# Antibody variants against a DUF2922 domain protein

The target is a DUF2922 domain-containing protein from Natranaerobiales, possibly one domain of a longer chain. The binder is an antibody Fv.

Target sequence: MVREYLQMIFKNANDGNFTLTIYDPREDITEEEVDGVMDEILASGVFVTPGGELKSKAAARIVTREVNTVVEY

Starting design: VH: QITLKESGPTLVKPTQTLTLTCTFSGFSLSTSGVDGSWIRQPPGKALEWLASIGYRGNEYNNPSLKSRLTVTKDTSKNQVVLTMTNMDPVDTATYYCARLLQFSLFSSAFDVWGQGTLVTVSS VL: DIQMTQSPSSLSTSVGDRVTITCRASQGIFYSLAWYQQKPGKAPKLLIYAASKLQSGVASRFSGSGSGTDFTFTISSLQPEDVATYFCQQDLEIPYTFGQGTKLEIK

Predicted structure:
Amino acid sequence: MVREYLQMIFKNANDGNFTLTIYDPREDITEEEVDGVMDEILASGVFVTPGGELKSKAAARIVTREVNTVVEY
Amino acid sequence: QITLKESGPTLVKPTQTLTLTCTFSGFSLSTSGVDGSWIRQPPGKALEWLASIGYRGNEYNNPSLKSRLTVTKDTSKNQVVLTMTNMDPVDTATYYCARLLQFSLFSSAFDVWGQGTLVTVSS
Amino acid sequence: DIQMTQSPSSLSTSVGDRVTITCRASQGIFYSLAWYQQKPGKAPKLLIYAASKLQSGVASRFSGSGSGTDFTFTISSLQPEDVATYFCQQDLEIPYTFGQGTKLEIK
């Protein structure tokens, strides 16, 4: 089984991480689309975390996890 | 034309396991950006999202029901199956399957619904 | 969990009137909000996605606005066929949650 997520990672005012996760992102997403959405999120100011408002983009990652079951009981 | 149809029992007894099948027509469950989904509505009450399963087979569930729910997908039959264990009279509801369509990264919505099936849990 | 609170819970108004329904999220959800129409005995129908975007095949008298926590759904001129219950729903994070609904009737 292959699981795939998009993680959009931001820094808050205290330099801590805030992550938004999209499950099974479309195969046709682009760097430009992701970067643009992250800019919109910063400009919106709608997300406030325990460490303050979001201040910058840290990373965007496609995370792929594969589980191959060797034995099941 | 895209259609979704729920099938399964309409009456179950308390403690029994409910199995519902949703059959998709006019659309492949292998398509990127769409999830098969189950949502229920108790009579006269709000809709409650139960679970979804992505095109890659990633299941994700309402945490409040996580131990009771399993959603599987059979791509060759174009079907999504809900299994819900330990049914109780409070689980009496109309059960809908629906397609969750990803319009953009932060905009998904249930754009196509089945007609629903009323499942009554009663002794 | 993100709670969605609609206002009013019911509304009775005349054909041709402007209808406004509001939805408040318990925390910021960006524009990750949809509106649905449900007629008695029927499945919900998607009207609005991304807070303000009209679904294909939906009449232009329906509109939505807002971002963050406060959202508005509007019917510009009520028609007899618009008698239904309307729900908002957030799609930012699981569990996806729906408003309790607004029942719309004609006087």
């Amino acid at each position: 089984m292959v699981r795939e997520y998009l993680q959009m990672i931001f820094k808050n005012a205290n330099d801590g991480n805030f992550t938004l996760t999209i499950y099974d992102p479309r195969e046709d997403i682009t760097e430009e689309e992701v970067d643009g959405v992250m800019d919109e999120i910063l400009a919106s100011g709608v997300f406030v975390t325990p460490g303050g408002e979001l201040k910058s983009k840290a990373a965007a990652r496609i995370v792929t996890r594969e589980v191959n079951t060797v034995v099941e009981y | 034309q895209i259609t979704l149809k729920e099938s399964g029992p309409t009456l179950v007894k308390p403690t029994q396991t409910l199995t519902l099948t949703c059959t998709f027509s006019g659309f492949s469950l292998s398509t990127s950006g769409v999830d098969g989904s189950w949502i229920r509505q108790p009579p006269g009450k709000a809709l409650e999202w139960l679970a979804s399963i992505g095109y890659r087979g990633n299941e994700y569930n309402n945490p409040s029901l996580k131990s009771r729910l399993t959603v599987t997908k059979d791509t060759s039959k174009n079907q999504v199956v809900l299994t819900m264990t330990n049914m109780d009279p409070v689980d009496t509801a109309t059960y809908y399957c629906a397609r969750l369509l990803q319009f953009s990264l932060f905009s998904s919505a249930f754009d196509v619904w089945g007609q629903g099936t009323l499942v009554t849990v009663s002794s | 969990d993100i709670q969605m609170t609609q206002s009013p819970s019911s509304l009775s108004t005349s054909v041709g009137d402007r209808v406004t329904i509001t939805c408040r999220a318990s925390q910021g959800i960006f524009y990750s909000l949809a509106w649905y129409q449900q007629k008695p005995g029927k499945a919900p129908k998607l009207l609005i996605y991304a807070a303000s975007k009209l679904q294909s095949g939906v009449a232009s008298r329906f509109s939505g606005s807002g971002s963050g926590t406060d959202f508005t759904f509007t019917i510009s001129s009520l028609q007899p066929e618009d008698v239904a219950t309307y729900f908002c729903q957030q799609d930012l994070e699981i569990p996806y949650t729906f408003g309790q609904g607004t029942k719309l009737e004609i006087k």

Numbering is sequential along each chain and follows no antibody scheme. The structures are predictions, and every effect on binding is judged from them rather than measured.

The target's site includes a polar loop, Asp24 to Glu27, and a largely hydrophobic surface formed by Leu6, Met8, Ile22, Val37, Ile41 and Phe47, bordered by the helical Glu33 and Glu40. At the start, the heavy CDRs meet the loop, while heavy Leu105 and Phe106 and light Phe30 and Leu92 cover the hydrophobic surface.

## Trial 1: heavy G54R/light Y31D

Relative to the starting design, heavy G54R/light Y31D makes the predicted interaction weaker. Heavy Gly54 grazes target Asp24, and light Tyr31 grazes target Glu40. Neither replacement can be placed reliably, so crowding by arginine and repulsion between the acids are only possibilities.

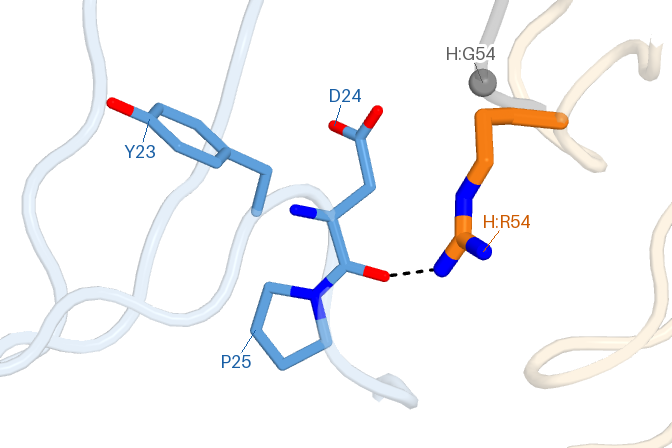
Heavy G54R beside target Tyr23, Asp24 and Pro25, with old side chains gray, new ones orange and target residues blue. Here and below, any dashes link polar atoms that lie close in one sampled model; only those that persist from model to model count as bonds in the text.

## Trial 2: light Y31K

Predicted binding with light Y31K improves, and the mutation is kept. Where tyrosine only brushes target Glu40, lysine forms a salt bridge. A flexible, positive side chain reaching this helical acid is the likely source of the gain.

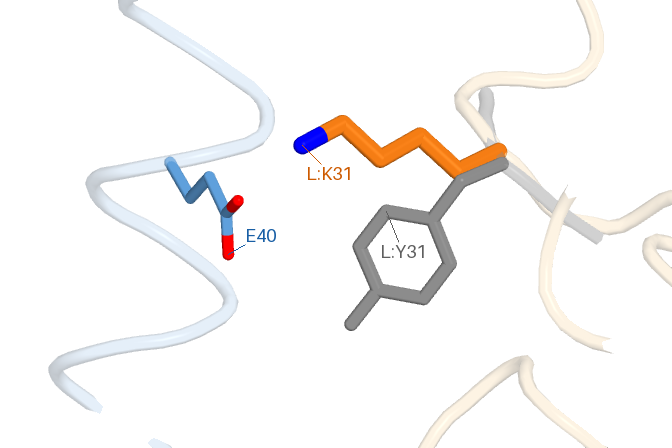
Light Y31K beside target Glu40.

## Trial 3: heavy L105P/light F30R

With heavy L105P/light F30R, the antibody is expected to bind far less strongly. Heavy Leu105 lies against target Ile22, Glu33, Val34 and Val37, and light Phe30 against target Glu40, Ile41, Ser44 and Phe47. The mutant's pose is uncertain. Proline may distort CDR-H3, and arginine may suit a greasy surface poorly, but their effects cannot be separated.

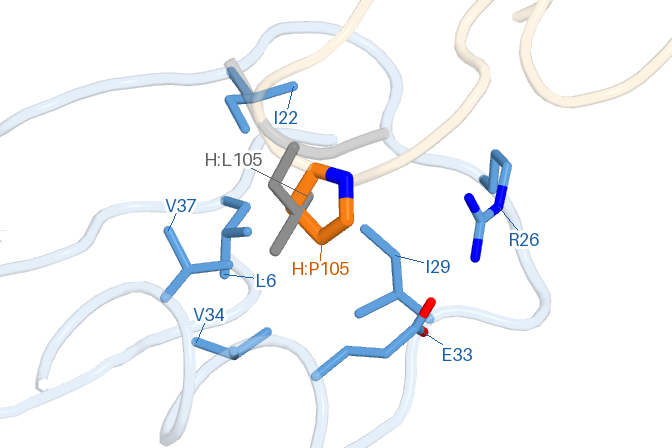
Heavy L105P with target Ile22, Glu33, Val34 and Val37.

## Trial 4: heavy N58H

Against the best design so far, heavy N58H makes the modelled interaction neither stronger nor weaker. Asparagine hydrogen-bonds to target Asp24, whereas histidine bonds to target Arg3 and leans on Tyr23. This looks like an even trade, and asparagine stays.

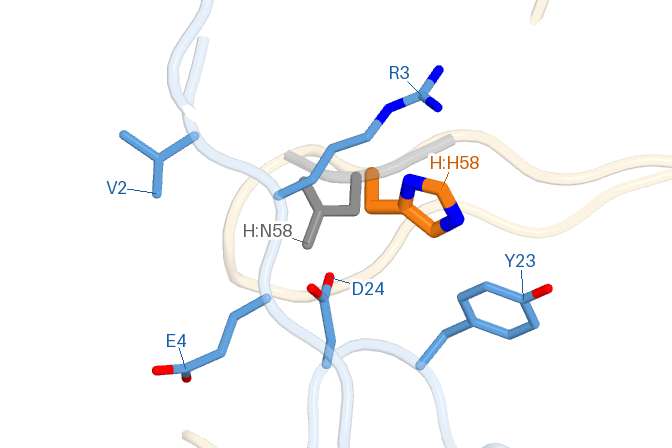
Heavy N58H with target Arg3, Tyr23 and Asp24.

## Trial 5: heavy S104E/F106N

Computed binding with heavy S104E/F106N holds, and the pair is not adopted. Heavy Ser104 skims target Arg26, and glutamate finds no lasting partner. Heavy Phe106 contacts target Met8, Leu20, Ile22 and Ile41, while asparagine reaches only Val37. The contacts do not explain why losing so much hydrophobic packing is tolerated.

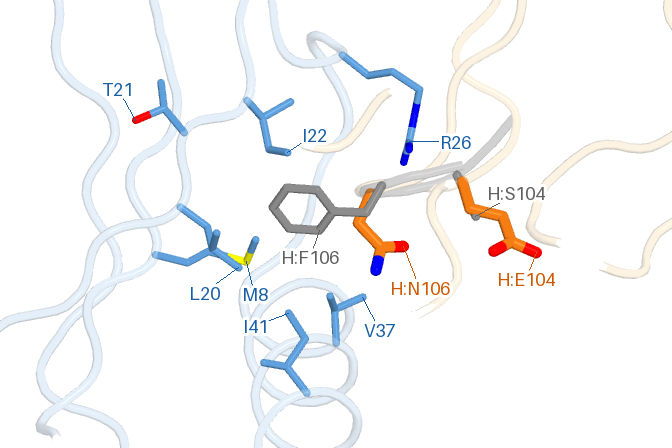
Heavy S104E/F106N with target Met8, Ile22, Arg26 and Val37.

## Trial 6: heavy R56N/S104Y

With heavy R56N/S104Y, the antibody is predicted to bind more strongly, and both mutations are carried forward. Heavy Arg56 makes a salt bridge to target Glu4 and hydrogen bonds to Asp24 and Pro25; asparagine merely brushes Glu4. Heavy Tyr104 has no stable contact, although nearby heavy Phe106 now reaches target Thr21. These changes offer no clear reason for the gain, and neither mutation can take the credit alone.

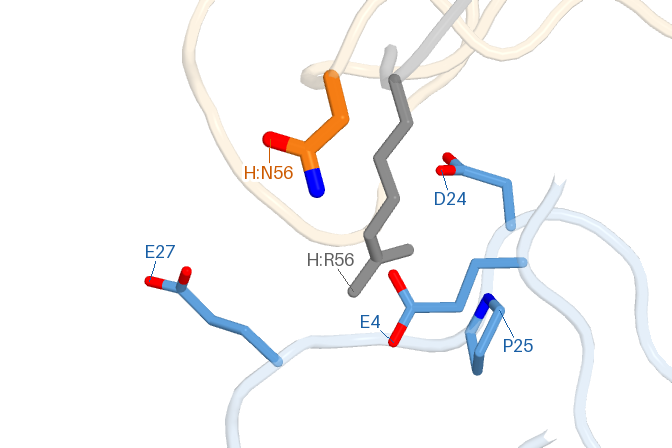
Heavy R56N with target Glu4, Asp24, Pro25 and Glu27.

## Trial 7: light F30I

Compared with the best design so far, light F30I makes the predicted interaction much weaker. Isoleucine still meets target Glu40, Ile41 and Ser44, but touches Val46 in place of Phe47. Hydrophobicity alone seems insufficient here: the ring's reach and its aromatic contact with target Phe47 probably matter.

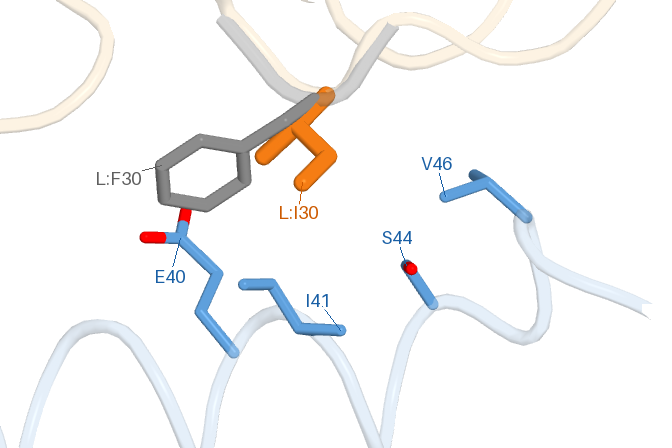
Light F30I with target Glu40, Ile41, Ser44 and Val46, the old binder superimposed on the new pose.

## Trial 8: light G28N

Modelled binding with light G28N worsens. Glycine hardly meets target Val46 and Phe47, while asparagine rests on Val46 and hydrogen-bonds to its backbone. Those added contacts do not explain the loss. Glycine may allow a CDR-L1 shape that asparagine disturbs.

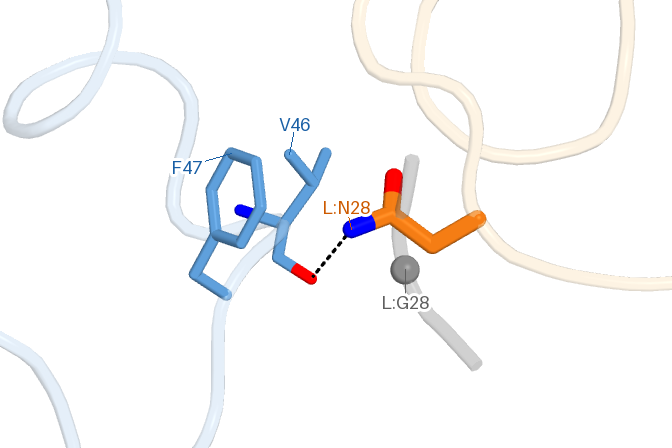
Light G28N beside target Val46 and Phe47.

## Trial 9: heavy G33S/F106L

Given heavy G33S/F106L, the antibody is expected to bind less strongly. Heavy Ser33 contacts target Arg26 more fully than glycine does. Heavy Leu106 keeps target Met8, Ile22 and Ile41 and gains Val37, but loses Leu20 and Thr21. Either a poorer fit without the ring or a less flexible CDR-H1 could be responsible.

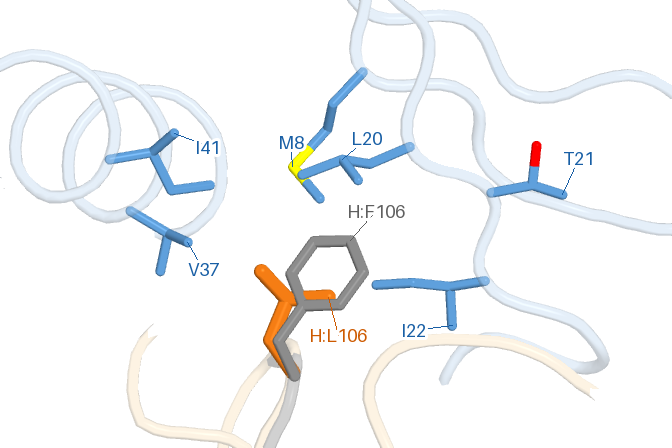
Heavy F106L with target Met8, Leu20, Ile22 and Val37.

## Trial 10: heavy E59D/light L92M

Heavy E59D/light L92M leaves the computed interaction about level with the best design so far, which is retained. The shorter acid trades a glancing contact with target Arg3 for one with Met1. Light Met92 covers target Leu20 and Phe47 just as leucine does, so both changes appear conservative.

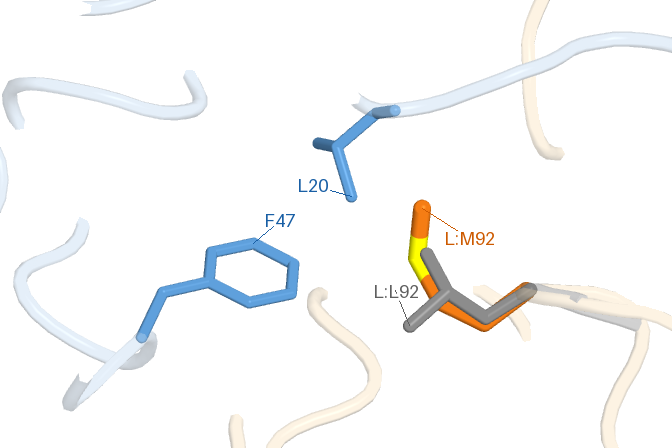
Light L92M beside target Leu20 and Phe47.

## Trial 11: heavy D35R/F106L

Predicted binding with heavy D35R/F106L holds, and neither mutation is kept. Arginine removes a negative charge from beside target Asp24 and hydrogen-bonds to the backbone of Tyr23. Heavy Leu106 again gives up target Leu20 and Thr21. A gain may offset a loss, or both mutations may be nearly neutral.

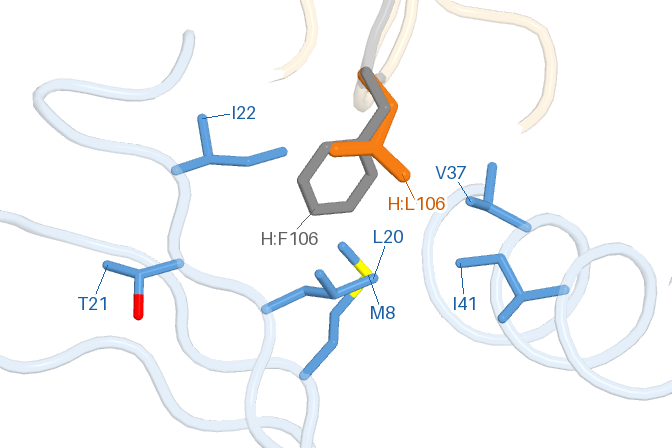
Heavy F106L with target Met8, Leu20, Thr21 and Ile22.

## Trial 12: heavy L105D/light L92D

With heavy L105D/light L92D, the antibody is predicted to bind far less strongly. Heavy Asp105 loses leucine's packing against target Met8, Ile22 and the helix, only grazing Val37. Light Asp92 lets go of target Leu20 and Phe47, and the antibody shifts position. Carboxylates are costly to strip of water, which probably makes them poor partners for these nonpolar surfaces.

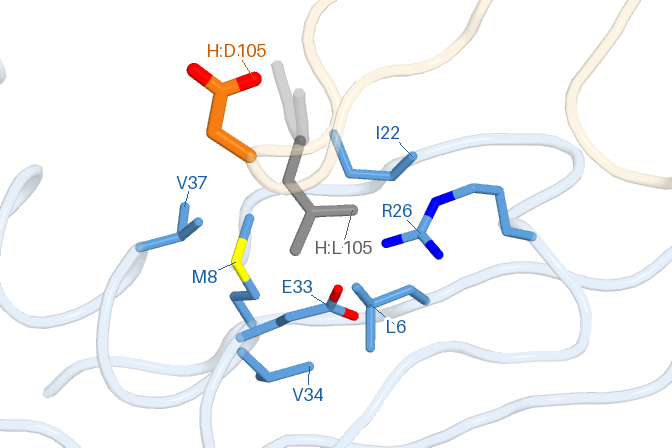
Heavy L105D with target Met8, Ile22, Glu33 and Val37.

## Trial 13: heavy G54S/L105G

Relative to the best design so far, heavy G54S/L105G makes the modelled interaction stronger, and both mutations are kept. Heavy Ser54 hydrogen-bonds to target Asp24, which glycine scarcely reaches, and heavy Asn56 now bonds to it too. Heavy Gly105 surrenders leucine's packing but makes a backbone hydrogen bond to target Glu33.

In this design heavy Phe106 lies against target Glu33, Val34 and Val37, the stretch leucine vacates. Glycine may make room for the ring while serine helps secure the polar loop, though neither effect is isolated.

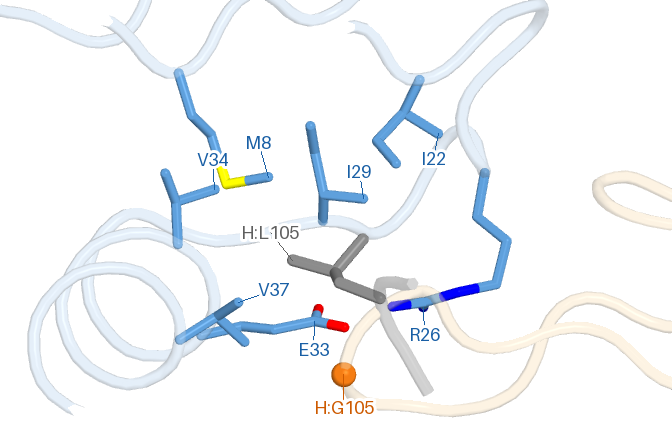
Heavy L105G with target Ile22, Glu33, Val34 and Val37.

## Trial 14: heavy Y60F/F106Y

Computed binding with heavy Y60F/F106Y worsens. Without its hydroxyl, heavy residue 60 keeps target Tyr23 but loses the hydrogen bond to Asp24. With an added hydroxyl, heavy residue 106 keeps target Met8, Ile22 and Val37 but loses Leu6, Ile29, Glu33 and Val34. Both the missing bond and a polar group in a mostly nonpolar pocket could contribute.

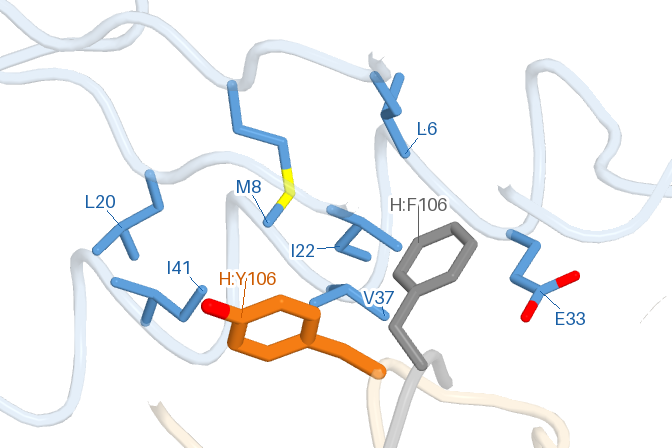
Heavy F106Y with target Leu6, Met8, Ile22 and Val37.

## Trial 15: heavy S32E/Y60K

Carrying heavy S32E/Y60K, the antibody is expected to bind less strongly. Heavy Glu32 preserves serine's hydrogen bond to the backbone of target Glu27, but brings negative charge close to Glu27 and Asp28. Heavy Lys60 loses tyrosine's hold on target Tyr23 and Asp24, and forms no salt bridge. Repulsion and lost contact are both plausible costs.

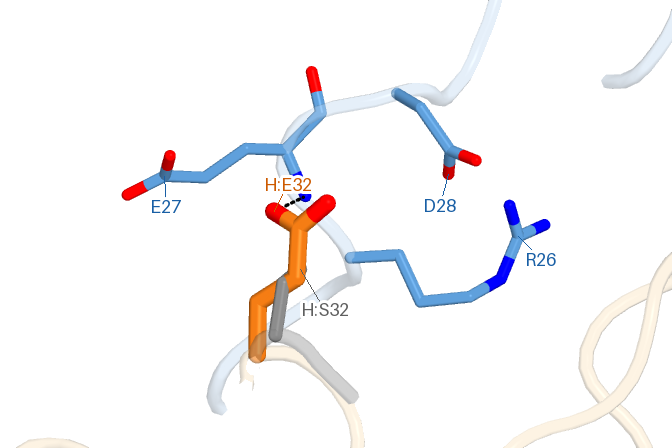
Heavy S32E beside target Arg26, Glu27 and Asp28.

## Trial 16: heavy Y104D/F106V

Against the best design so far, heavy Y104D/F106V makes the predicted interaction weaker. Heavy Tyr104 by now rests on target Glu33, where aspartate instead presents a like charge. Heavy Val106 reaches only target Ile22 and Val37, probably underfilling the pocket. The salt bridge from light Lys31 to target Glu40 also disappears.

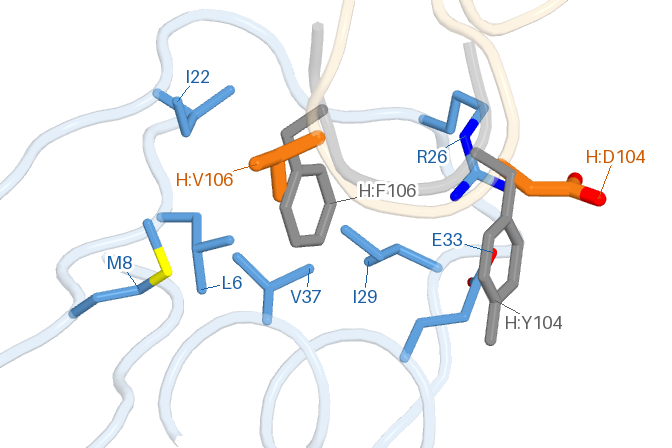
Heavy Y104D/F106V with target Met8, Ile22, Glu33 and Val37.

## Trial 17: heavy Q102V

Modelled binding with heavy Q102V worsens. Glutamine lies along target Pro25 and Arg26 and hydrogen-bonds to the Arg26 backbone. Valine still touches Arg26, but is short and has no polar group, which likely accounts for the loss.

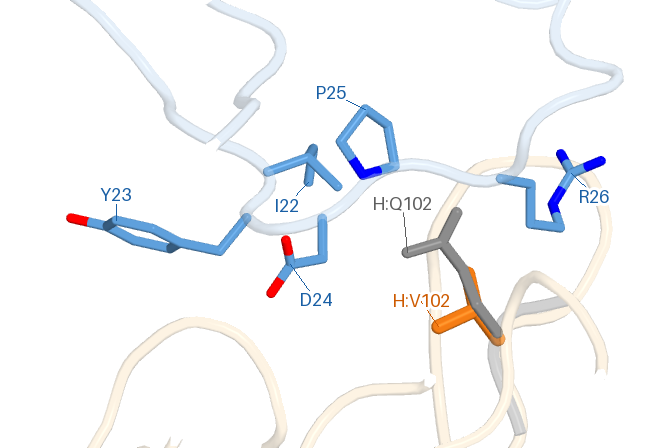
Heavy Q102V with target Asp24, Pro25 and Arg26.

## The final design and what the target wants

The best design overall comes from trial 13 and combines heavy G54S/R56N/S104Y/L105G with light Y31K. It is predicted to bind far better than the starting design, with moderate confidence in the modelled interface.

Final design: VH: QITLKESGPTLVKPTQTLTLTCTFSGFSLSTSGVDGSWIRQPPGKALEWLASISYNGNEYNNPSLKSRLTVTKDTSKNQVVLTMTNMDPVDTATYYCARLLQFYGFSSAFDVWGQGTLVTVSS VL: DIQMTQSPSSLSTSVGDRVTITCRASQGIFKSLAWYQQKPGKAPKLLIYAASKLQSGVASRFSGSGSGTDFTFTISSLQPEDVATYFCQQDLEIPYTFGQGTKLEIK

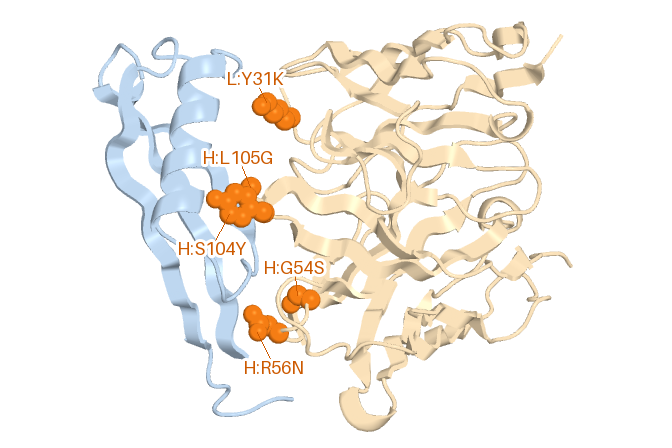
The final complex, with the target pale blue, the binder pale orange and side chains that differ from the start as orange spheres.

At the target's polar loop, the predictions favor neutral hydrogen-bonding side chains. Heavy Ser54, Asn56, Asn58 and Tyr60 surround target Asp24, while heavy Gln102 and Ser32 hold the loop's backbone. Histidine is tolerated at heavy 58.

On the hydrophobic surface, they favor phenylalanine at light 30 and leucine or methionine at light 92, both against target Phe47, with light Lys31 pairing with target Glu40 alongside. In CDR-H3, the favored arrangement sets heavy Tyr104 and Gly105 against target Glu33, and heavy Phe106 among target Leu6, Met8, Ile22 and Val37. The case for that phenylalanine is less firm: it changes only in paired mutations, some of them neutral while heavy Leu105 is present.

The predictions argue against isoleucine at light 30, asparagine at light 28 and valine at heavy 102, each tested alone. The paired mutations also suggest avoiding acids beside target Glu27, Glu33 or Glu40, charges on the hydrophobic surface, and proline at heavy 105.